The target is a HicB family toxin-antitoxin system antitoxin from Gammaproteobacteria.

Target sequence: MNESKFKTYMAAAEAVGGDYATGYHRGLRRHYHGEQFGTEAEHQQWLGLDGHRQDMGDGYRDGFEGRPPRGFHGNLGNLHAQGELPADTQMQIRLNSQLKAKFVKQAQREGMKLSAWVLKNLDAACD

Starting binder: HEEEEEEEEEEEEIAEEIEQEIEEDLEYLMNQMYRIVKSGITADQMEARLEKHGASPKTIEIMLEAYEEVARQVEEEEAAAAQ

A model of the two together, with the target as the first chain:
């Protein structure tokens, strides 16, 4: 995969949006850049996402395999990326730099990658 | 020499992608916090759930700070929309 195709697929996945895009971007980065993106443990965690995180897992698996994003037809500039789920009407949530630093620092204190920390605590908060 | 330069450029690209992953993780957290607030889960309920799952007091504090910030932004947006 070359850089142009990488950027193409990243953008197409963003057009799909939602949890799929989150997983796809993560998987495609590991596909394109290799093991510098994430540990083997994180890779297995992402590969195993299912249930309420099924879309995120599907995205990761597609991205890691270097497959085109969902709805992609290989013709980037004119491809209508299938936004299978219309974006919810979302308010743009602002994240201040102090709070951002607190999240990053806390994940480090716990010895966790930020993504793992985020998923763990969101799962707990919604249980 | 050219191989070394290509390797350095790849390392810089990788560093940029790592920073983008950090931003994506934090945006995802805040967007999910928005859904938590809109779903009607209260700060007290969220705190109790975090405690049940063994979250540290510092983690709970930071998650509550995020909840309150999102709730504040939601109230601002709803007030503006009601004008």
């Amino acid at each position: 995969m070359n850089e142009s195709k990488f950027k193409t697929y990243m953008a197409a996945a963003e057009a799909v949006g939602g949890d799929y895009a989150t997983g796809y971007h993560r998987g495609l980065r590991r596909h394109y850049h290799g093991e510098q993106f994430g540990t083997e443990a994180e890779h297995q965690q992402w590969l195993g996402l299912d249930g309420h995180r099924q879309d995120m897992g599907d995205g990761y698996r597609d991205g890691f395999e270097g497959r085109p994003p969902r709805g992609f037809h290989g013709n980037l500039g004119n491809l209508h990326a299938q936004g299978e789920l219309p974006a919810d009407t979302q308010m743009q949530i602002r994240l201040n730099s102090q709070l951002k630093a607190k999240f990053v620092k806390q994940a480090q204190r716990e010895g966790m990658k930020l993504s793992a920390w985020v998923l763990k605590n969101l799962d707990a908060a919604c249980d | 020499h050219e191989e070394e330069e290509e390797e350095e450029e790849e390392e810089e690209e990788i560093a940029e992608e790592i920073e983008q992953e950090i931003e994506e993780d934090l945006e995802y957290l805040m967007n999910q916090m928005y859904r938590i607030v809109k779903s009607g889960i209260t700060a007290d309920q969220m705190e109790a759930r975090l405690e049940k799952h063994g979250a540290s007091p510092k983690t709970i504090e930071i998650m509550l700070e995020a909840y309150e910030e999102v709730a504040r932004q939601v109230e601002e947006e709803e007030a503006a929309a009601a004008q």

All structures and effects here come from computer prediction, with no experimental confirmation.

The first candidate is Y34F, in the binder's first helix, where the tyrosine rests against target M91 and I93. Computationally, it binds comparably to the starting design, which remains our reference. Phenylalanine keeps both contacts, so the hydroxyl seems dispensable.

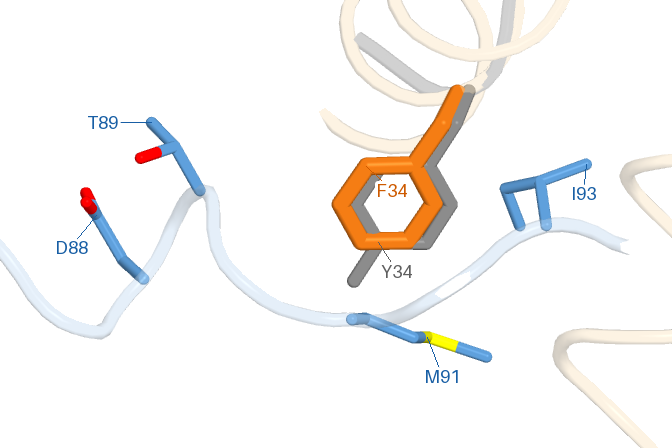
Y34F near target M91 and I93, with the old side chain gray, the new one orange and target residues blue. Here and below, any dashes link polar atoms that lie close in one sampled model; the discussion ignores those that don't recur across predictions.

Q32, on the same helix, lies against target L122. Introduce Q32A and what you get is a predicted improvement in binding. Alanine still touches L122, while binder L29 now reaches it too and binder Y28 meets target L119. Trimming a polar side chain may let these hydrophobic surfaces settle together. Q32A joins the reference.

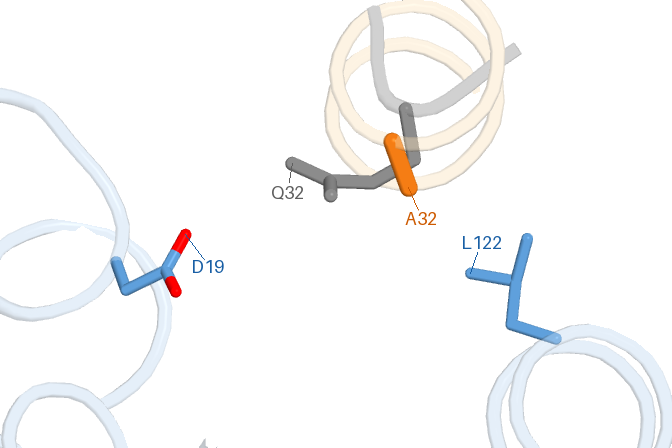
Q32A with target D19 and L122.

Next comes E21M. This first-helix glutamate leans on target R26, R29 and F37, forming a salt bridge with R26. In the variant, the binder's modelled hold on the target is weaker than the reference's. Methionine makes no lasting contact, probably because it has no charge to offer the arginines.

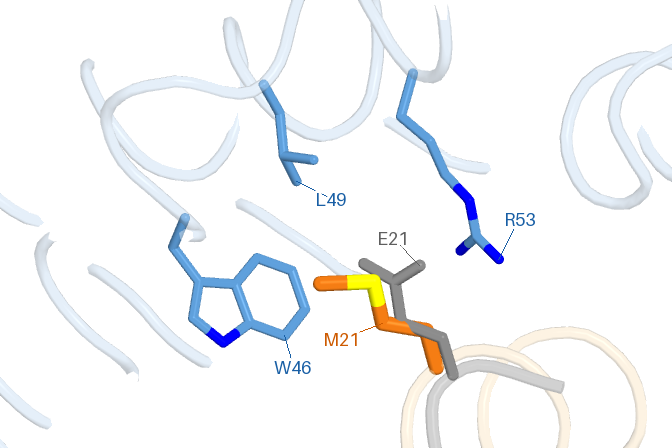
E21M with target W46, L49 and R53, the old binder overlaid on the new pose.

E17K reverses a charge one turn away, where the glutamate touches target F6, H33 and F37 and pairs with R29. Predicted affinity decreases relative to the reference. Lysine finds no stable partner, and binder I14 and I18 lose target F37. Repulsion from R29 is a plausible contributor.

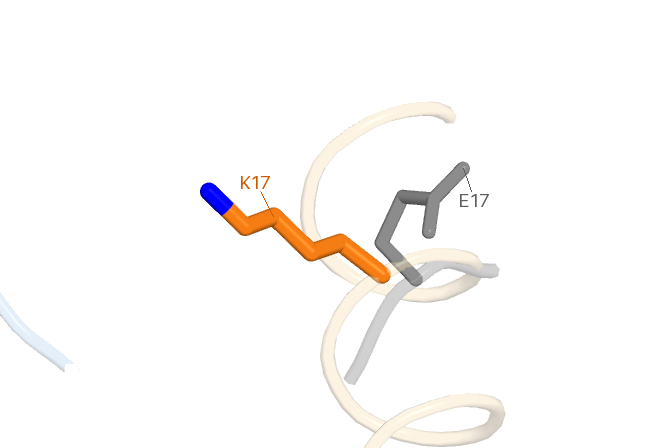
E17K, with the old binder overlaid on the new pose and no target residue close enough to draw.

L26I reshapes a first-helix leucine that sits against target K100 and F103. What it does to binding, in the model, is leave it about as is. Isoleucine keeps those neighbors and adds target L114, though binder L29 loses target L122. Either hydrophobic shape appears to fit.

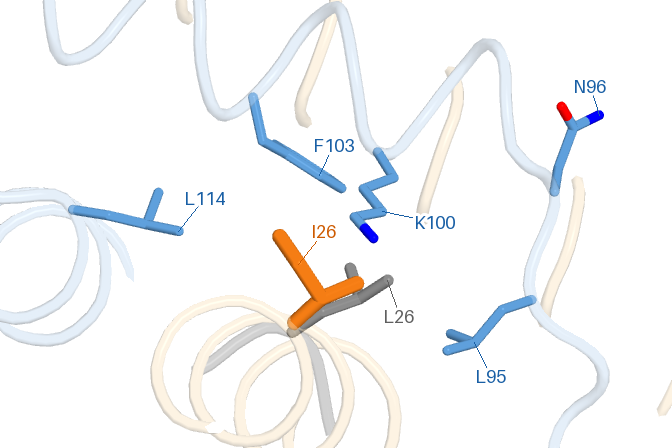
L26I among target L95, K100, F103 and L114.

E17Y puts an aromatic ring in place of the glutamate that contacts target F6, R29, H33 and F37. Computationally, this binder compares unfavorably with the reference. The pose shifts, tyrosine settles on nothing, and binder I14 and I18 come away from F37. The ring may be too bulky to take over the glutamate's place beside R29.

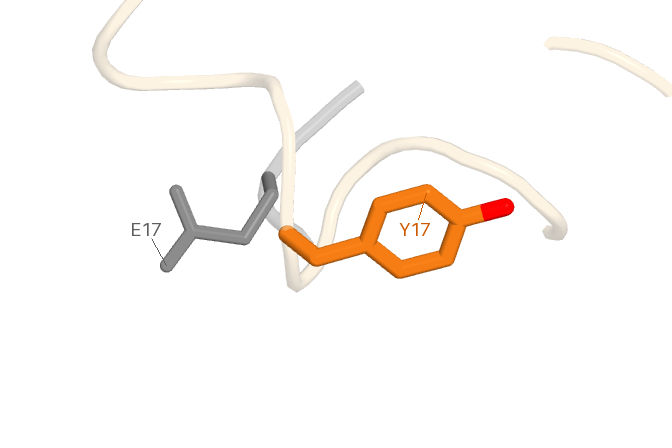
E17Y, with the old binder overlaid on the new pose and no target residue within drawing range.

In the binder's second helix, L50 touches target A124 and A125. Introduce L50F and the prediction is no real shift in binding. The ring keeps both and reaches target N121, but binder M63 loses that same residue, so gains and losses may cancel.

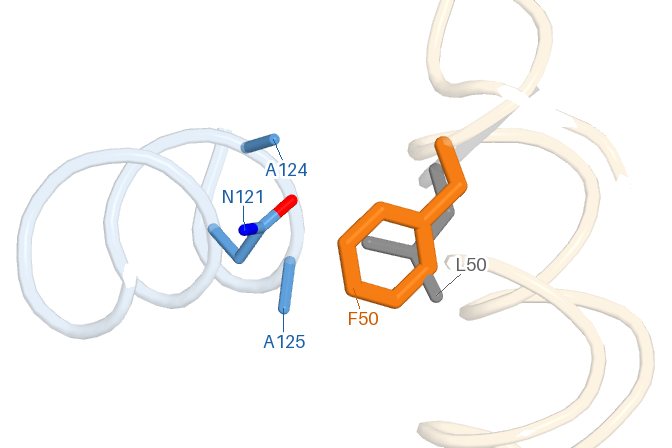
L50F beside target N121, A124 and A125.

K58E changes a third-helix lysine that lies along target Q106. The variant's computed hold on the target is essentially unchanged. Glutamate only grazes Q106, which suggests that neither this contact nor the positive charge matters much.

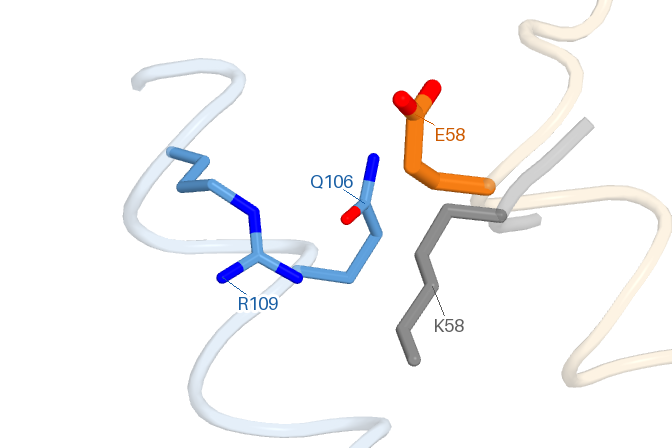
K58E near target Q106 and R109.

H53I replaces a second-helix histidine that touches target A124 and hydrogen bonds to D127, at the end of the target chain. Predicted affinity falls below that of the reference. Isoleucine contacts target K120 and A124 but cannot make the hydrogen bond, and binder L50 loses A124 and A125. Both losses could contribute.

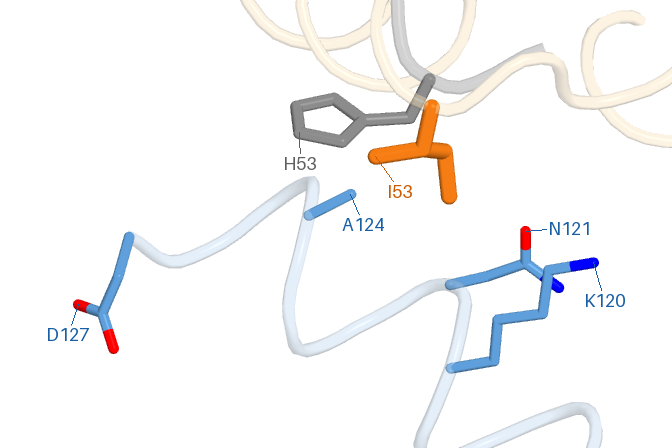
H53I with target K120, N121, A124 and D127.

E21D shortens the glutamate that meets target R26, R29 and F37 by one carbon. Its modelled effect on binding is to weaken it. Aspartate forms salt bridges with both arginines, yet no longer nestles against them or F37. Charge alone is apparently insufficient, and glutamate's reach seems to count too.

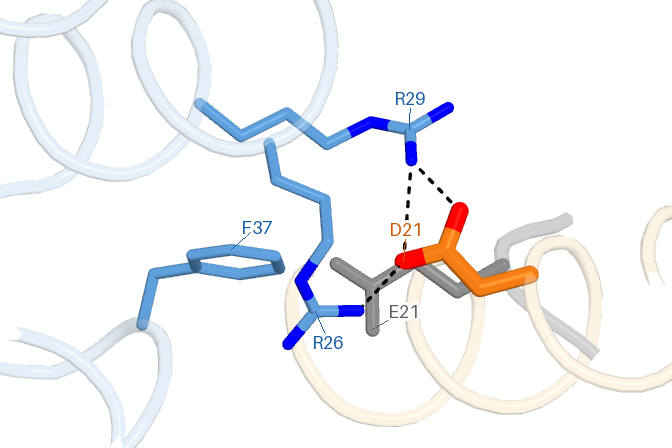
E21D with target R26, R29 and F37.

K58P puts proline near the start of the third helix, where the lysine contacts target Q106. Computationally, it binds about as well as the reference. The Q106 contact fades, again at little apparent cost, and proline is often tolerated in a helix's first turn.

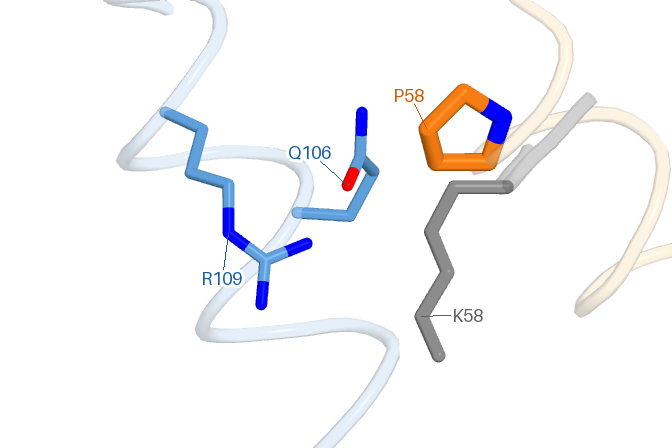
K58P near target Q106 and R109.

E27, in the first helix, rests on target M91. Introduce E27R and you get a predicted gain in binding. Arginine forms a salt bridge with target E14, while binder Y34 regains target M91 and binder E19 pairs with target K100. Offering a positive charge to an acidic neighbor is a likely benefit. The reference now carries Q32A and E27R.

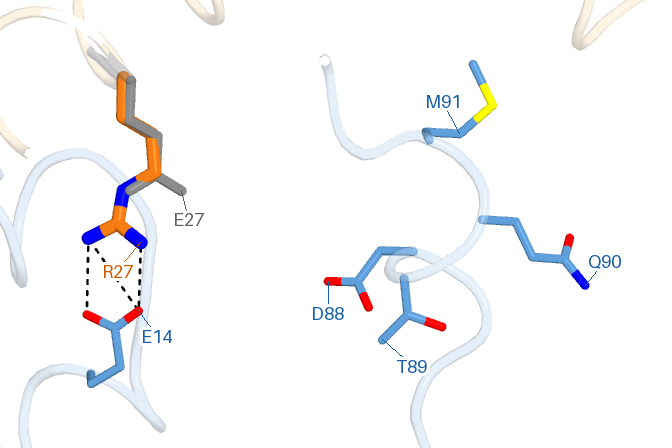
E27R with target E14, D88, T89, Q90 and M91.

N31R lengthens a residue one turn further along, where asparagine just brushes target I93. In this variant, the binder's predicted hold is stronger. Arginine makes a salt bridge with target D19 and hydrogen bonds to T22 and the backbone of G18. Its length and charged tip seem to engage a polar patch that asparagine left unused. N31R is carried forward as well.

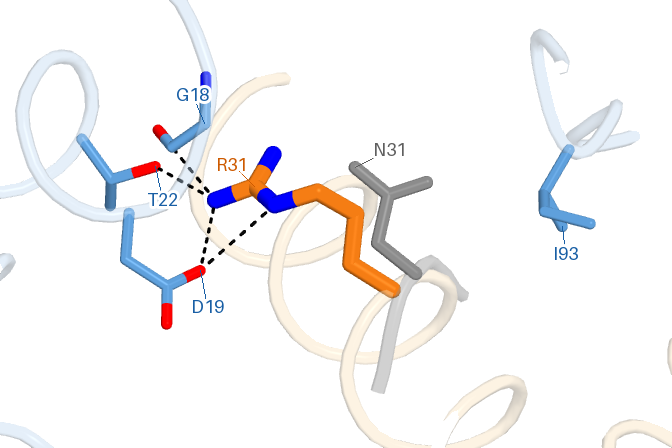
N31R with target G18, D19, T22 and I93.

L29M alters a first-helix leucine seated against target F103 and V118. Computed affinity is maintained relative to the updated reference. Flexible methionine keeps both and extends to target W117 and L122, but the broader contact brings no clear advantage.

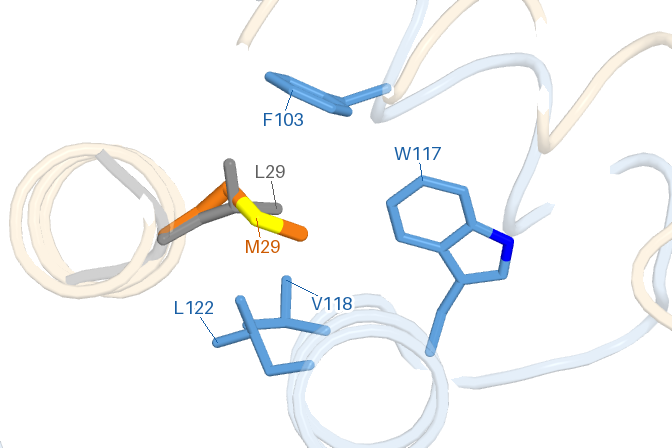
L29M among target F103, W117, V118 and L122.

R72Q removes a charge from the third helix, at an arginine with no consistent target partner. The substitution is expected to leave binding much as it is. Glutamine finds no partner either, as one would expect of a position outside the working interface.

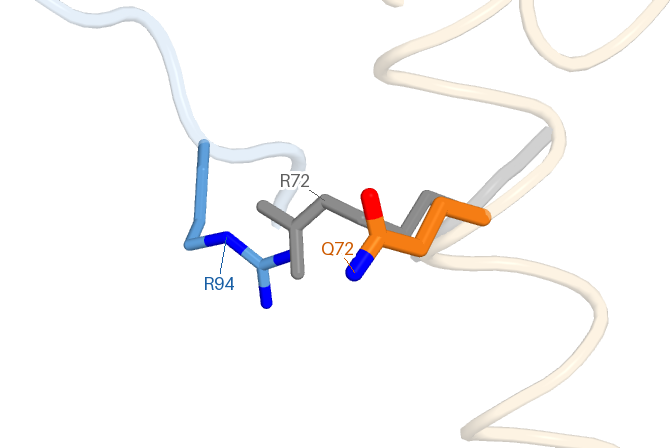
R72Q near target R94.

Next door, Q73H replaces a glutamine that touches target I93 and R94 and hydrogen bonds to the R94 backbone. Computationally, this candidate is on a par with the reference. Histidine retains only I93, and binder E76 loses its salt bridge to R94. The polar links at this edge may therefore add little.

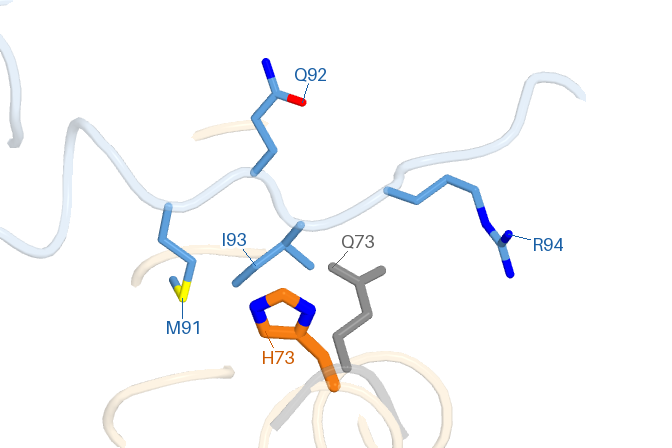
Q73H with target M91, Q92, I93 and R94.

E21 in the current reference lies against target R26 and R29, with a salt bridge to R26. Introduce E21Y and the result is a large predicted decline in binding. Tyrosine makes no persistent contact, and the damage spreads: binder Y28 loses target D19 and R53, and binder R31 loses its salt bridge to D19. A bulky, neutral ring here probably unseats the helix.

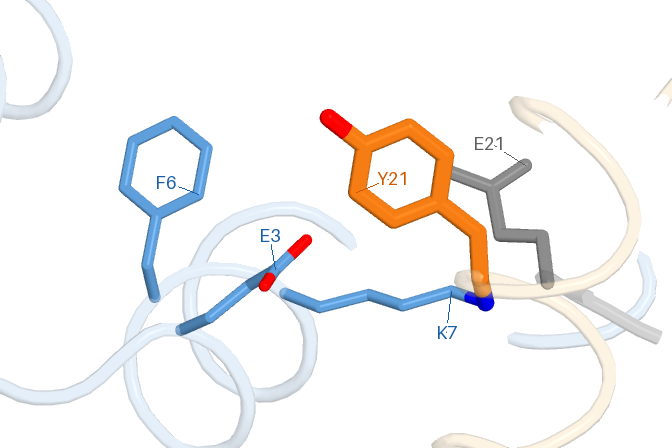
E21Y with target E3, F6 and K7, the old binder overlaid on the new pose.

E17Q neutralizes the glutamate that touches target F6 and F37 and pairs with R29. The variant's modelled hold is about the same as the reference's. Glutamine keeps all those neighbors, with a hydrogen bond to R29 replacing the salt bridge. A negative charge thus seems optional if shape and polar bonding survive.

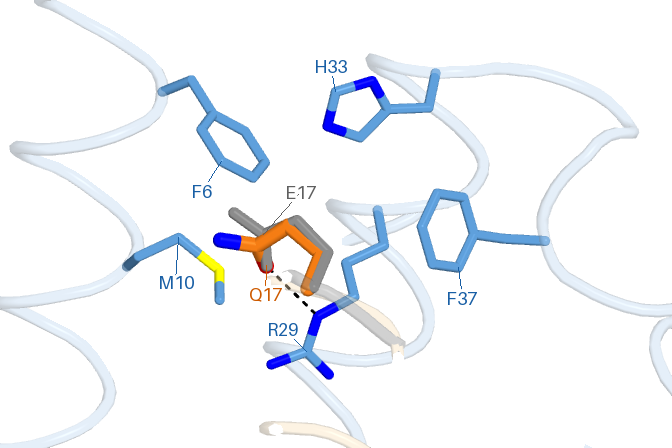
E17Q with target F6, M10, R29, H33 and F37.

E17D keeps the charge but shortens that same side chain, which spans target F6, R29 and F37. Predicted affinity holds level with the reference. Aspartate gives up F6, retains F37 and the R29 salt bridge, and hydrogen bonds to target H33. Unlike position 21, this site appears to accept a shorter reach.

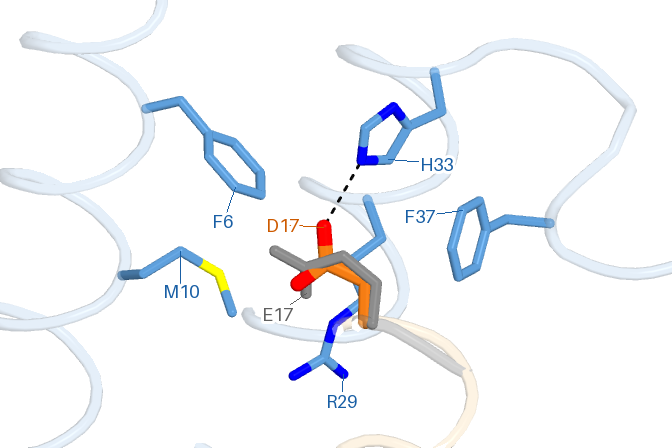
E17D with target F6, M10, R29, H33 and F37.

The best design overall combines Q32A, E27R and N31R, and is predicted to bind far better than the start, with a confidently modelled interface.

Final binder: HEEEEEEEEEEEEIAEEIEQEIEEDLRYLMRAMYRIVKSGITADQMEARLEKHGASPKTIEIMLEAYEEVARQVEEEEAAAAQ

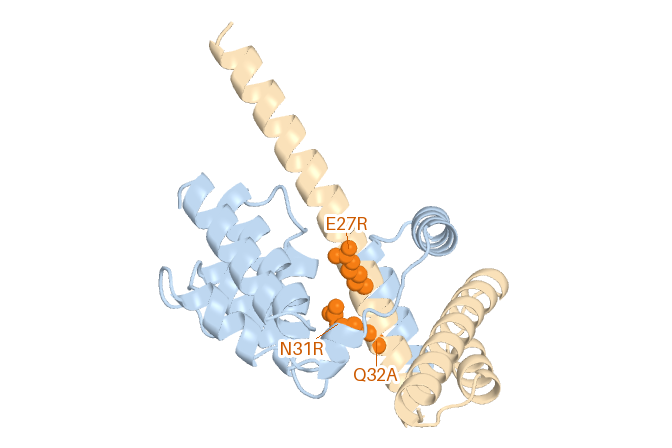
The final complex, with the target pale blue, the binder pale orange and side chains that differ from the start as orange spheres.

The predictions favor a binder whose first helix matches the target's charges. Keep glutamate at binder position 21, facing target R26 and R29, since shorter, hydrophobic and aromatic replacements all fare worse. Position 17 needs a modest polar side chain that can bond to R29, such as glutamate, glutamine or aspartate; avoid lysine and tyrosine. Arginine is favored at 31, toward target G18, D19 and T22, and at 27, although the latter's salt bridge to target E14 does not persist in the final model.

The hydrophobic surface around target F103, L114, V118 and L122 suits nonpolar side chains at binder positions 26 and 29, with some freedom of shape, and a small alanine at 32. At 53, the models prefer histidine, which can hydrogen bond to target D127, over isoleucine. Binder positions 34, 50, 58, 72 and 73 tolerate the substitutions tried, but none of those brings a clear predicted gain.